Client: The target is a DUF4158 domain-containing protein from Actinomycetes.

Target sequence: MRQEWSPEELLANWTLVGGDWDLVANKSGTTRLGFSLLLKFFELEGRFPDVLEEVPPAAVEYVADLVKVPATDFTKYTLVGRTAEYHRKQIREALGFRPSTVADEKALAE

Starting minibinder: QEEEEEKKERLRAVMAKSIKRKFEIFLNRALNPKDDGGYPITAEDFSKFFKRLYENYYEILALQ

Predicted starting complex, target first:
């Protein structure tokens, strides 16, 4: 992901609006910030970051201000583990990307 | 007044470019489902994603 973002680009691509706030309502601190950044990164790239440094510093600062969490807390977010796996699952489901089921596989084969 | 309208027009241009890029990325994932980490995307899911995206952009514009 490119690292330079204009104010208009930050507003268009990194702002939490609508249902985004419902997704973060029960999260705080590092998890609130990390989840928000993964959500917006996924919307932009169709994938999650492999390392925290893929997220542009300007986006980290922008989102941190929106969710009222220090930007430095993002350095504490762990991309590996059960919490991150759960966050990635929640993001995919919220954006309409759910695991295949047997019923879904039958529908696609028809 | 005109400065505000120019800012909104720049924002709309950025949004249009972003939508086009996101459409290309997510269409490619729909056509190549094994690259999405095991989560195939249906035509219905694709539509829901972009409906949400347009609704979010309208909400951002309304706040400006």
């Amino acid at each position: 992901m490119r690292q330079e973002w204009s104010p208009e680009e930050l507003l268009a691509n990194w702002t939490l609006v609508g249902g985004d706030w419902d997704l973060v309502a029960n999260k705080s601190g590092t998890t609130r910030l990390g989840f928000s950044l993964l959500l917006k990164f996924f919307e932009l790239e169709g994938r999650f970051p492999d390392v925290l440094e893929e997220v542009p510093p300007a986006a980290v600062e922008y989102v941190a201000d929106l969710v009222k969490v220090p930007a430095t807390d993002f350095t504490k977010y762990t991309l590996v583990g059960r919490t991150a796996e759960y966050h990635r699952k929640q993001i995919r489901e919220a954006l309409g990307f759910r695991p295949s089921t047997v019923a879904d596989e039958k529908a696609l084969a028809e | 007044q005109e400065e505000e309208e120019e800012k909104k027009e720049r924002l709309r241009a950025v949004m249009a470019k972003s939508i086009k890029r996101k459409f290309e990325i997510f269409l490619n994932r729909a056509l190549n489902p094994k690259d999405d980490g095991g989560y195939p995307i249906t035509a219905e899911d694709f539509s829901k994603f972009f409906k949400r995206l347009y609704e979010n952009y309208y909400e951002i514009l309304a706040l400006q």

Consultant: Every structure and binding outcome here is computed, not measured.

Client: If the Y39F+F49L mutant were made, would it lose grip on the target?

Consultant: Yes, its predicted grip loosens. Tyr39, on the binder's strand, lies against target Arg92, Arg98 and Pro99; without the hydroxyl, Phe39 keeps only Pro99. In the second helix, Phe49 meets target Glu43 and Leu95, while the smaller Leu49 finds no lasting contact. Either loss could matter, and the starting sequence remains the working design.

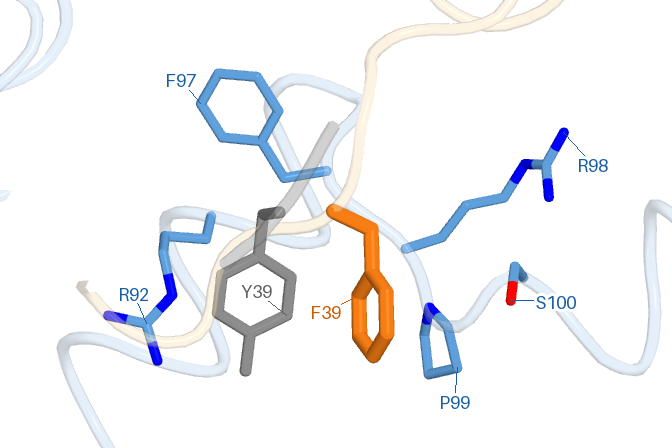
Y39F beside target Arg92, Arg98 and Pro99, with the old side chain gray, the new one orange and target residues blue. The close-ups each come from a single predicted structure, whose polar contacts are dashed; some don't hold up in repeat predictions, and the text doesn't count them.

Client: What happens to binding with K22I+P40T?

Consultant: It likely stays put, so neither mutation is kept. In the binder's first helix, Ile22 retains Lys22's contact with target Leu44 but gives up Glu43 and a hydrogen bond to Asn13. On the strand, Thr40 has the backbone NH that proline lacks, and pairs with the backbone of target Arg98. Gains and losses may cancel.

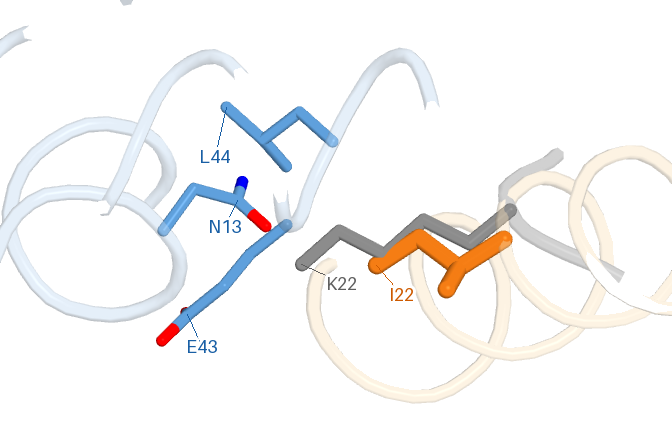
K22I near target Asn13, Glu43 and Leu44.

Client: Is V14N+N56Y a better binder than the working design?

Consultant: No, it is predicted to be poorer. Asn14, in the first helix, still touches target Glu8 and Glu9, and Tyr56, in the second, adds a hydrogen bond to target Ala12. But the binder shifts, losing Arg21's salt bridge to target Glu45 and Lys22's bond to target Asn13, which may outweigh the gain.

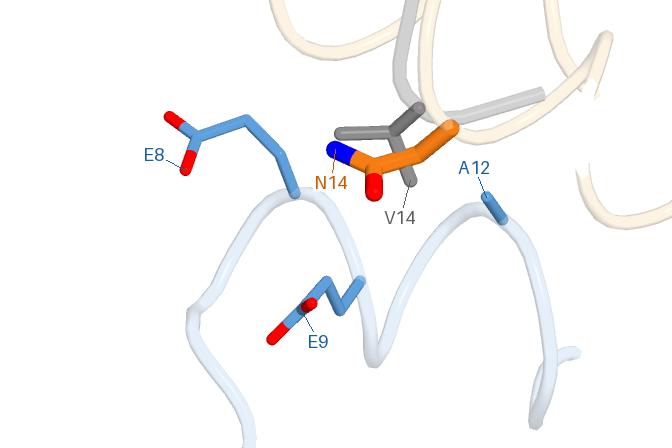
V14N beside target Glu8, Glu9 and Ala12.

Client: Give a verdict on K22I+Y57H: tighter, looser or the same?

Consultant: Tighter, by prediction, and this becomes the working design. Ile22 again rests on target Leu44 alone. In the second helix, Tyr57 only grazes the target, whereas the smaller His57 hydrogen-bonds to the backbone of target Ala12, and binder Ile60 gains target Ala12 and Thr15. That helix may seat better, though neither mutation is tested alone.

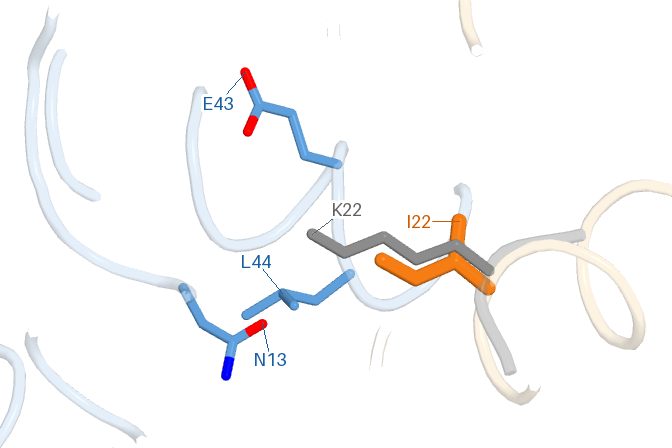
K22I with target Asn13, Glu43 and Leu44.

Client: Is the interaction likely to be reinforced by M15D+I25L+N56H+E59Q?

Consultant: No, it is likely undermined severely, with no reliable binding arrangement. In the working design, binder Met15, Ile25 and Asn56 touch target Ala12, Glu45 and Val17 respectively, while Glu59 hardly reaches the target. Putting aspartate's charge against an alanine could be costly, but the mutations cannot be separated.

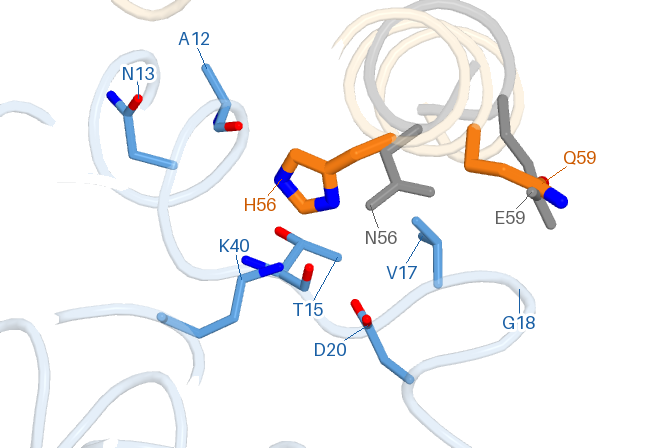
N56H and E59Q, overlaid on the earlier pose, near target Val17, Gly18 and Asp20.

Client: If I leave P40A+I60W off the panel, do I miss a better binder?

Consultant: No, predicted binding falls sharply and the placement becomes uncertain. Binder Pro40 only brushes target Ser100, but Ile60 nestles among target Leu11, Ala12, Thr15 and Val17. Tryptophan may be too bulky for that patch.

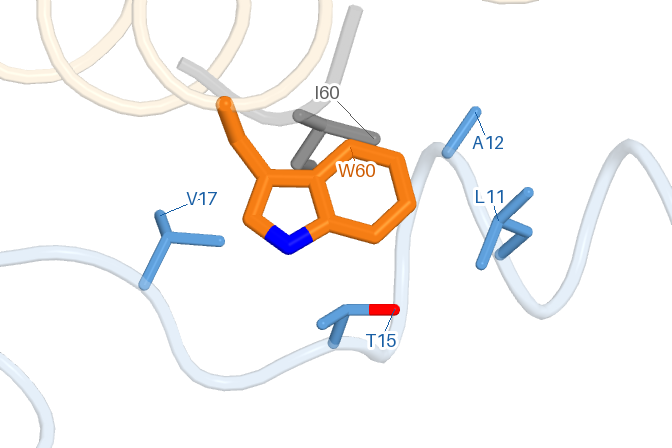
I60W among target Leu11, Ala12, Thr15 and Val17.

Client: Would I22A+D45E lose grip?

Consultant: Yes, the modelled grip loosens. Shrinking binder Ile22 to alanine gives up target Leu44. Early in the second helix, Glu45 reaches further than Asp45, touching target Gly96 and Phe97, but neither offers it a countercharge. Plausibly that cannot repay the lost hydrophobic contact.

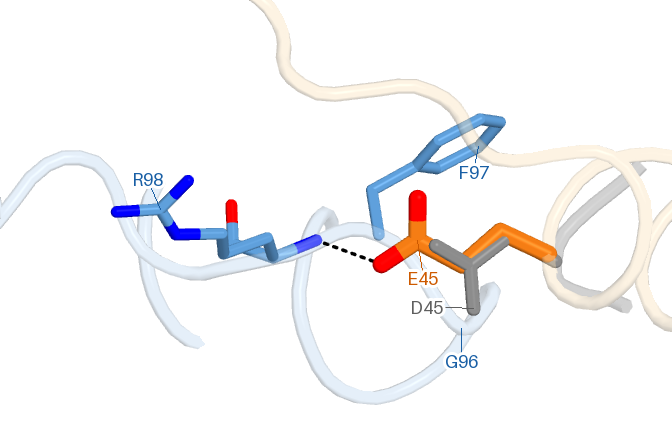
D45E beside target Gly96, Phe97 and Arg98.

Client: What happens to binding with L31R+D35G+P40T+D45N?

Consultant: It likely goes up, and all these mutations enter the working design. Arg31, in the first helix, reaches target Leu108, which Leu31 does not. Loop position 35 stays off the target. Thr40 pairs with the backbone of target Arg98, binder Gly38 with that of target Ser100, and neutral Asn45 hydrogen-bonds to the backbone of target Gly96. Together they appear to fasten the binder along the target's strand, although P40T brings no net gain in its earlier pairing.

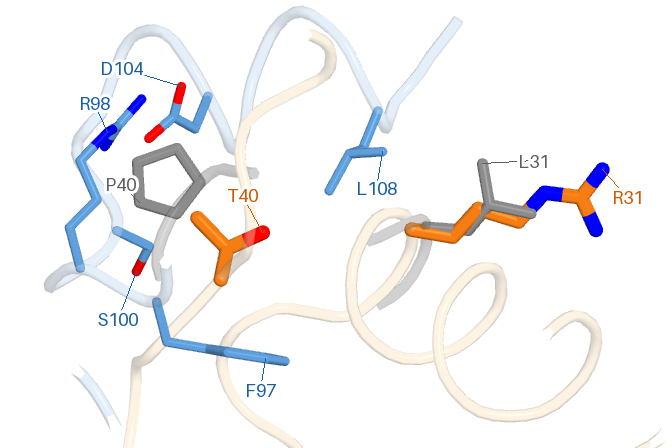
P40T and L31R near target Arg98, Ser100 and Leu108, with the old binder overlaid on the new pose.

Client: Does F26L+N56D+H57Y+I60V bind better than the working design?

Consultant: No, it is predicted to be far poorer, without a dependable pose. Phe26, in the first helix, covers target Glu43, Gly46 and Phe97, and Ile60 covers target Leu11 and Val17; both get smaller. Asp56 brings a charge beside target Val17, and Tyr57 replaces the histidine bonded to target Ala12. Any of these could contribute.

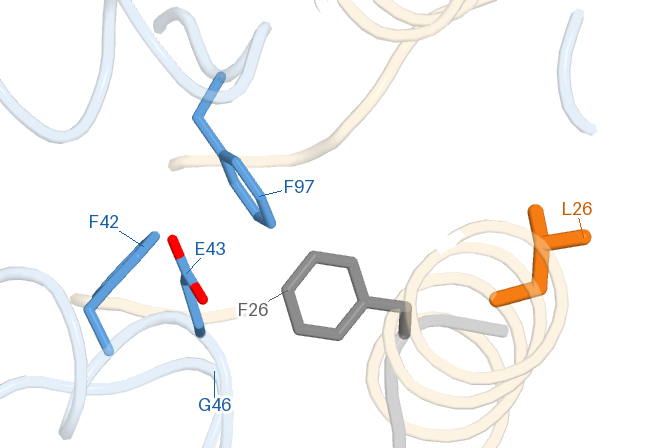
F26L near target Glu43, Gly46 and Phe97.

Client: Your verdict on A30F+K34H: tighter, looser or the same?

Consultant: The same, in the predictions, so the working design stands. Position 30, in the first helix, makes no sustained target contact as alanine or phenylalanine. In the loop, Lys34 just skims target Glu105 and His34 lets go, so little seems at stake.

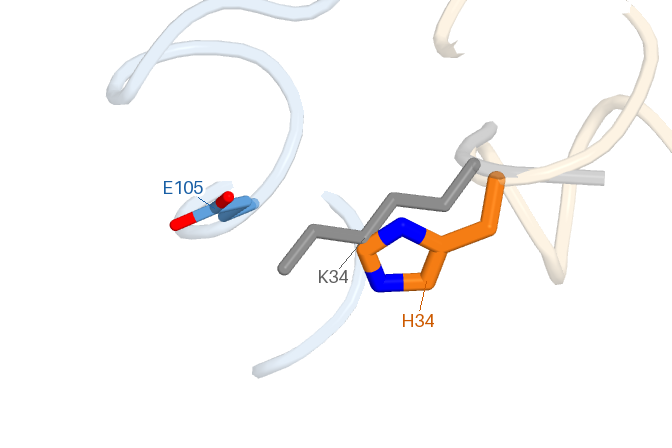
K34H near target Glu105.

Client: Is V14L+D36I likely to reinforce the interaction?

Consultant: No, it likely undermines it. Binder Leu14 keeps valine's contacts with target Glu8 and Glu9. In the loop, Asp36 touches target Arg47 and forms a salt bridge with target Arg92; Ile36 trades these for target Phe97. Losing that charge pair is one possible cause.

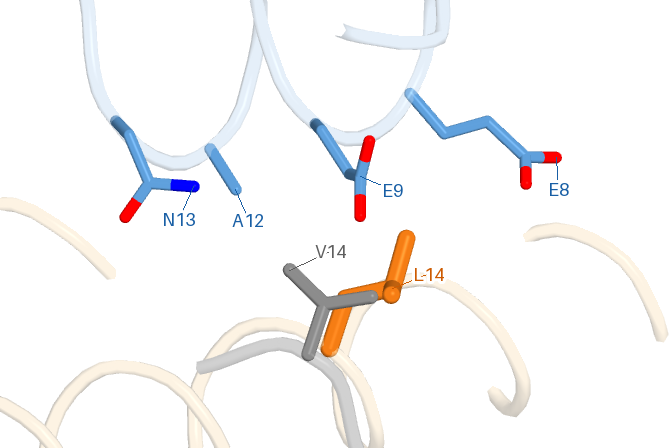
V14L beside target Glu8 and Glu9.

Client: Would skipping F26M+E59L mean missing a better binder?

Consultant: Yes, it is predicted to bind better and becomes the working design. Flexible Met26 holds target Gly46 and Phe97, though it gives up Glu43. In the second helix, Leu59 settles against target Val17, which Glu59 scarcely touches, and binder Arg52 and Ile60 gain target Leu95 and Ala12 respectively. Leucine suits a valine neighbour better than a charge does, but the gain belongs to the pair.

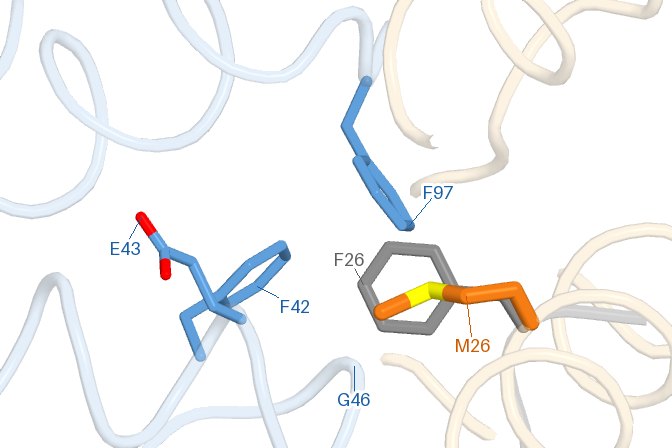
F26M beside target Gly46 and Phe97.

Client: Would R29F+K34Q+F49M+H57E lose grip?

Consultant: Yes, its predicted grip loosens drastically, and no convincing pose emerges. Binder Arg29, in the first helix, and His57 hydrogen-bond to the backbone of target Gly46 and Ala12 respectively; phenylalanine and glutamate are poor substitutes as donors. Binder Lys34's contact with target Glu105 and Phe49's with target Glu43 and Leu95 are also at risk, so the cause is unresolved.

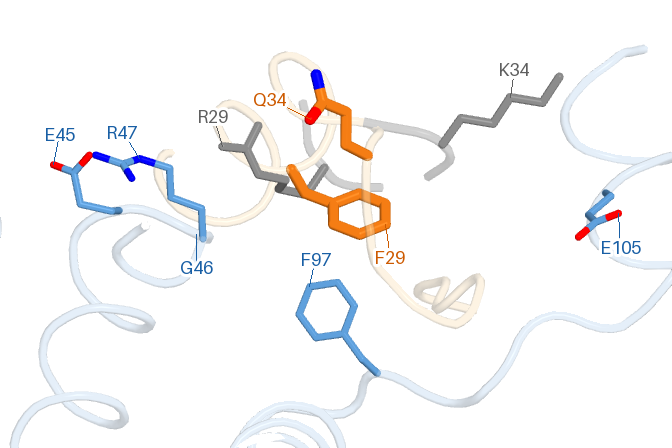
R29F and K34Q near target Gly46, Arg47 and Glu105.

Client: What happens to binding with I22L+I25Y+M26R+T40E?

Consultant: It likely drops steeply, with no trustworthy placement. Binder Ile22, Ile25 and Met26 form a hydrophobic face against target Leu44, Glu45, Gly46 and Phe97. Reshaping it and inserting arginine's charge may spoil the fit, while Glu40 alters the strand that pairs with target Arg98.

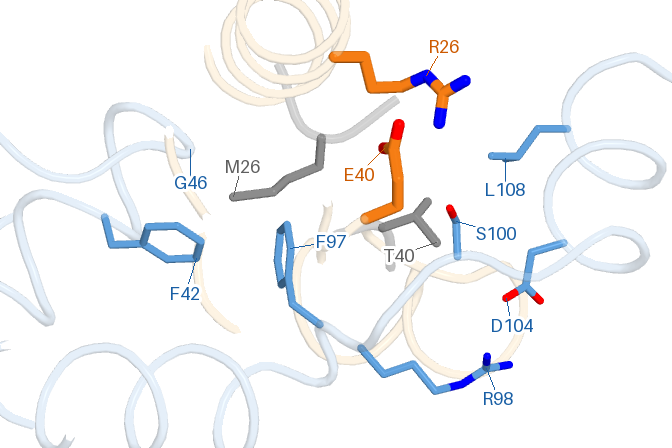
T40E and M26R near target Gly46, Phe97, Arg98 and Ser100.

Client: Is E2L+R10K a better binder than the working design?

Consultant: No, it is predicted to be much poorer, and its pose is uncertain. In the first helix, Glu2 stays clear of the target, while Arg10 forms a salt bridge with target Glu8. Lysine keeps the charge but lacks arginine's reach and forked tip. That may matter, though the contacts hardly explain so large a fall.

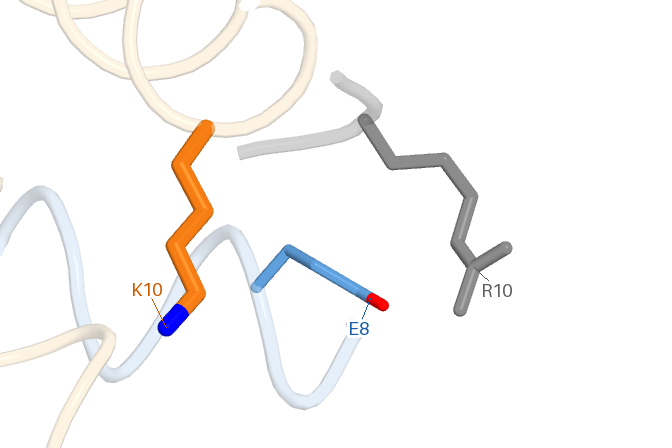
R10K near target Glu8, overlaid on the earlier pose.

Client: And G37P+Y39F: tighter, looser or the same?

Consultant: Looser, as modelled. Loop position 37 has no lasting target contact either way, but proline could constrain the approach to the strand. Binder Phe39 keeps target Arg92 and Arg98 and loses Pro99. Both mutants containing Y39F decline, which suggests that the hydroxyl helps without proving it.

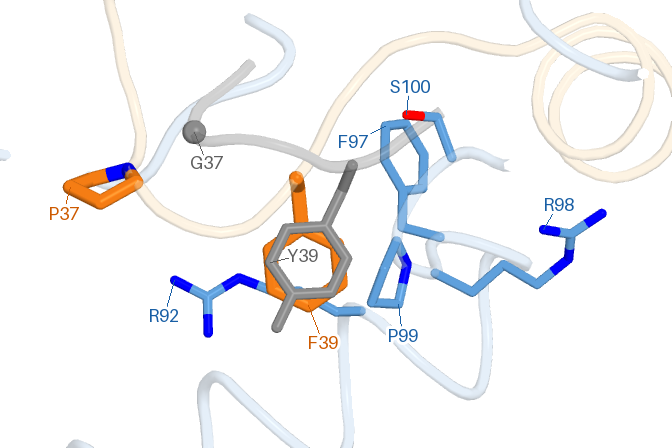
Y39F and G37P near target Arg92, Arg98 and Pro99.

Client: Is the interaction likely to be reinforced by R10L+D36I?

Consultant: No, it is likely undermined badly, leaving no credible pose. Binder Leu10 cannot form arginine's salt bridge to target Glu8. Binder Asp36 now only grazes target Gly46, so its contacts explain little. Each position has also changed in another weaker mutant, so neither can be singled out.

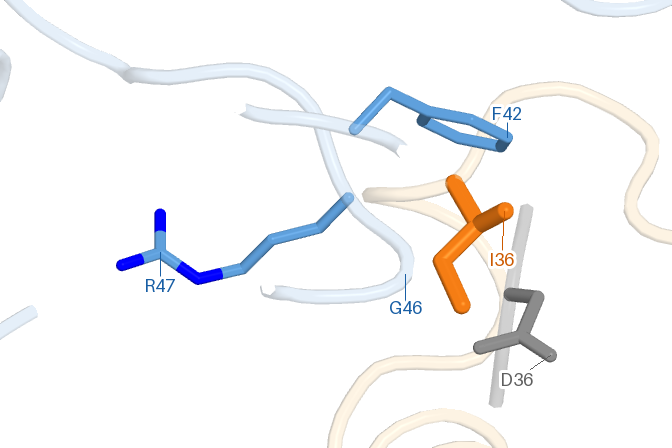
D36I near target Phe42, Gly46 and Arg47.

Client: If I drop I25V+F49L, do I miss a better binder?

Consultant: No, predicted binding declines greatly. Binder Val25 still touches target Glu45, while Leu49 keeps target Leu95 but loses Glu43, and binder Pro33 leaves target Leu108. Both side chains shrink, which may loosen the packing, though such modest contact changes do not fully explain the drop.

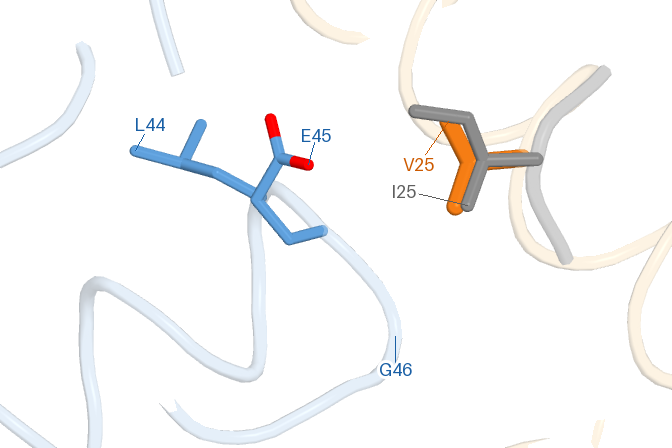
I25V beside target Leu44, Glu45 and Gly46.

Client: Which design is best overall?

Consultant: The one carrying K22I+F26M+L31R+D35G+P40T+D45N+Y57H+E59L. It is predicted to bind far better than the start, with a confidently modelled interface.

Final sequence: QEEEEEKKERLRAVMAKSIKRIFEIMLNRARNPKGDGGYTITAENFSKFFKRLYENHYLILALQ

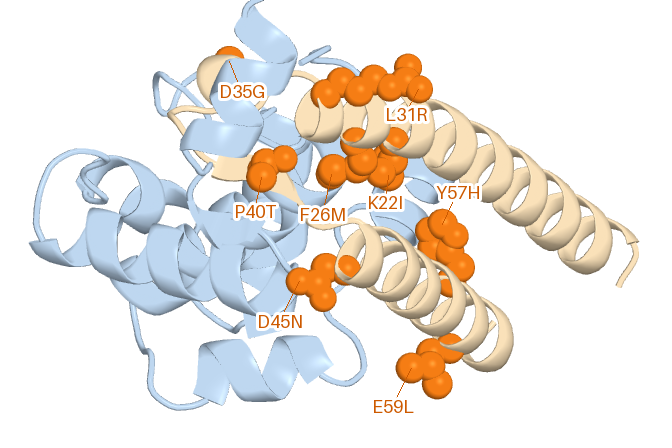
The final complex, with the target pale blue, the binder pale orange and side chains that differ from the start as orange spheres.

Client: So what does this target want from a binder?

Consultant: The predictions favor hydrophobic packing framed by hydrogen bonds to the target's backbone, although no mutation is tested alone. On the first helix, they favor Ile22, Ile25 and Met26 over the target's Leu44 to Gly46 stretch and Phe97. Around these, Arg10 and Arg21 pair with target Glu8 and Glu45, and Arg29 bonds to target Gly46.

Along the target's Gly96 to Ser100 segment, they favor backbone pairing through binder Gly38 and Thr40, tyrosine at 39 and a neutral donor such as Asn45. On the second helix, they favor aromatic Phe49 against target Glu43 and Leu95, His57 bonding to target Ala12, and aliphatic Leu59 and Ile60 around target Val17.

They disfavor mutants that replace binder Arg10 or Asp36, remove Tyr39's hydroxyl, shrink Ile22 or Phe49, resize Ile60, or put charges on the hydrophobic faces. Binder positions 30 and 34 appear more forgiving.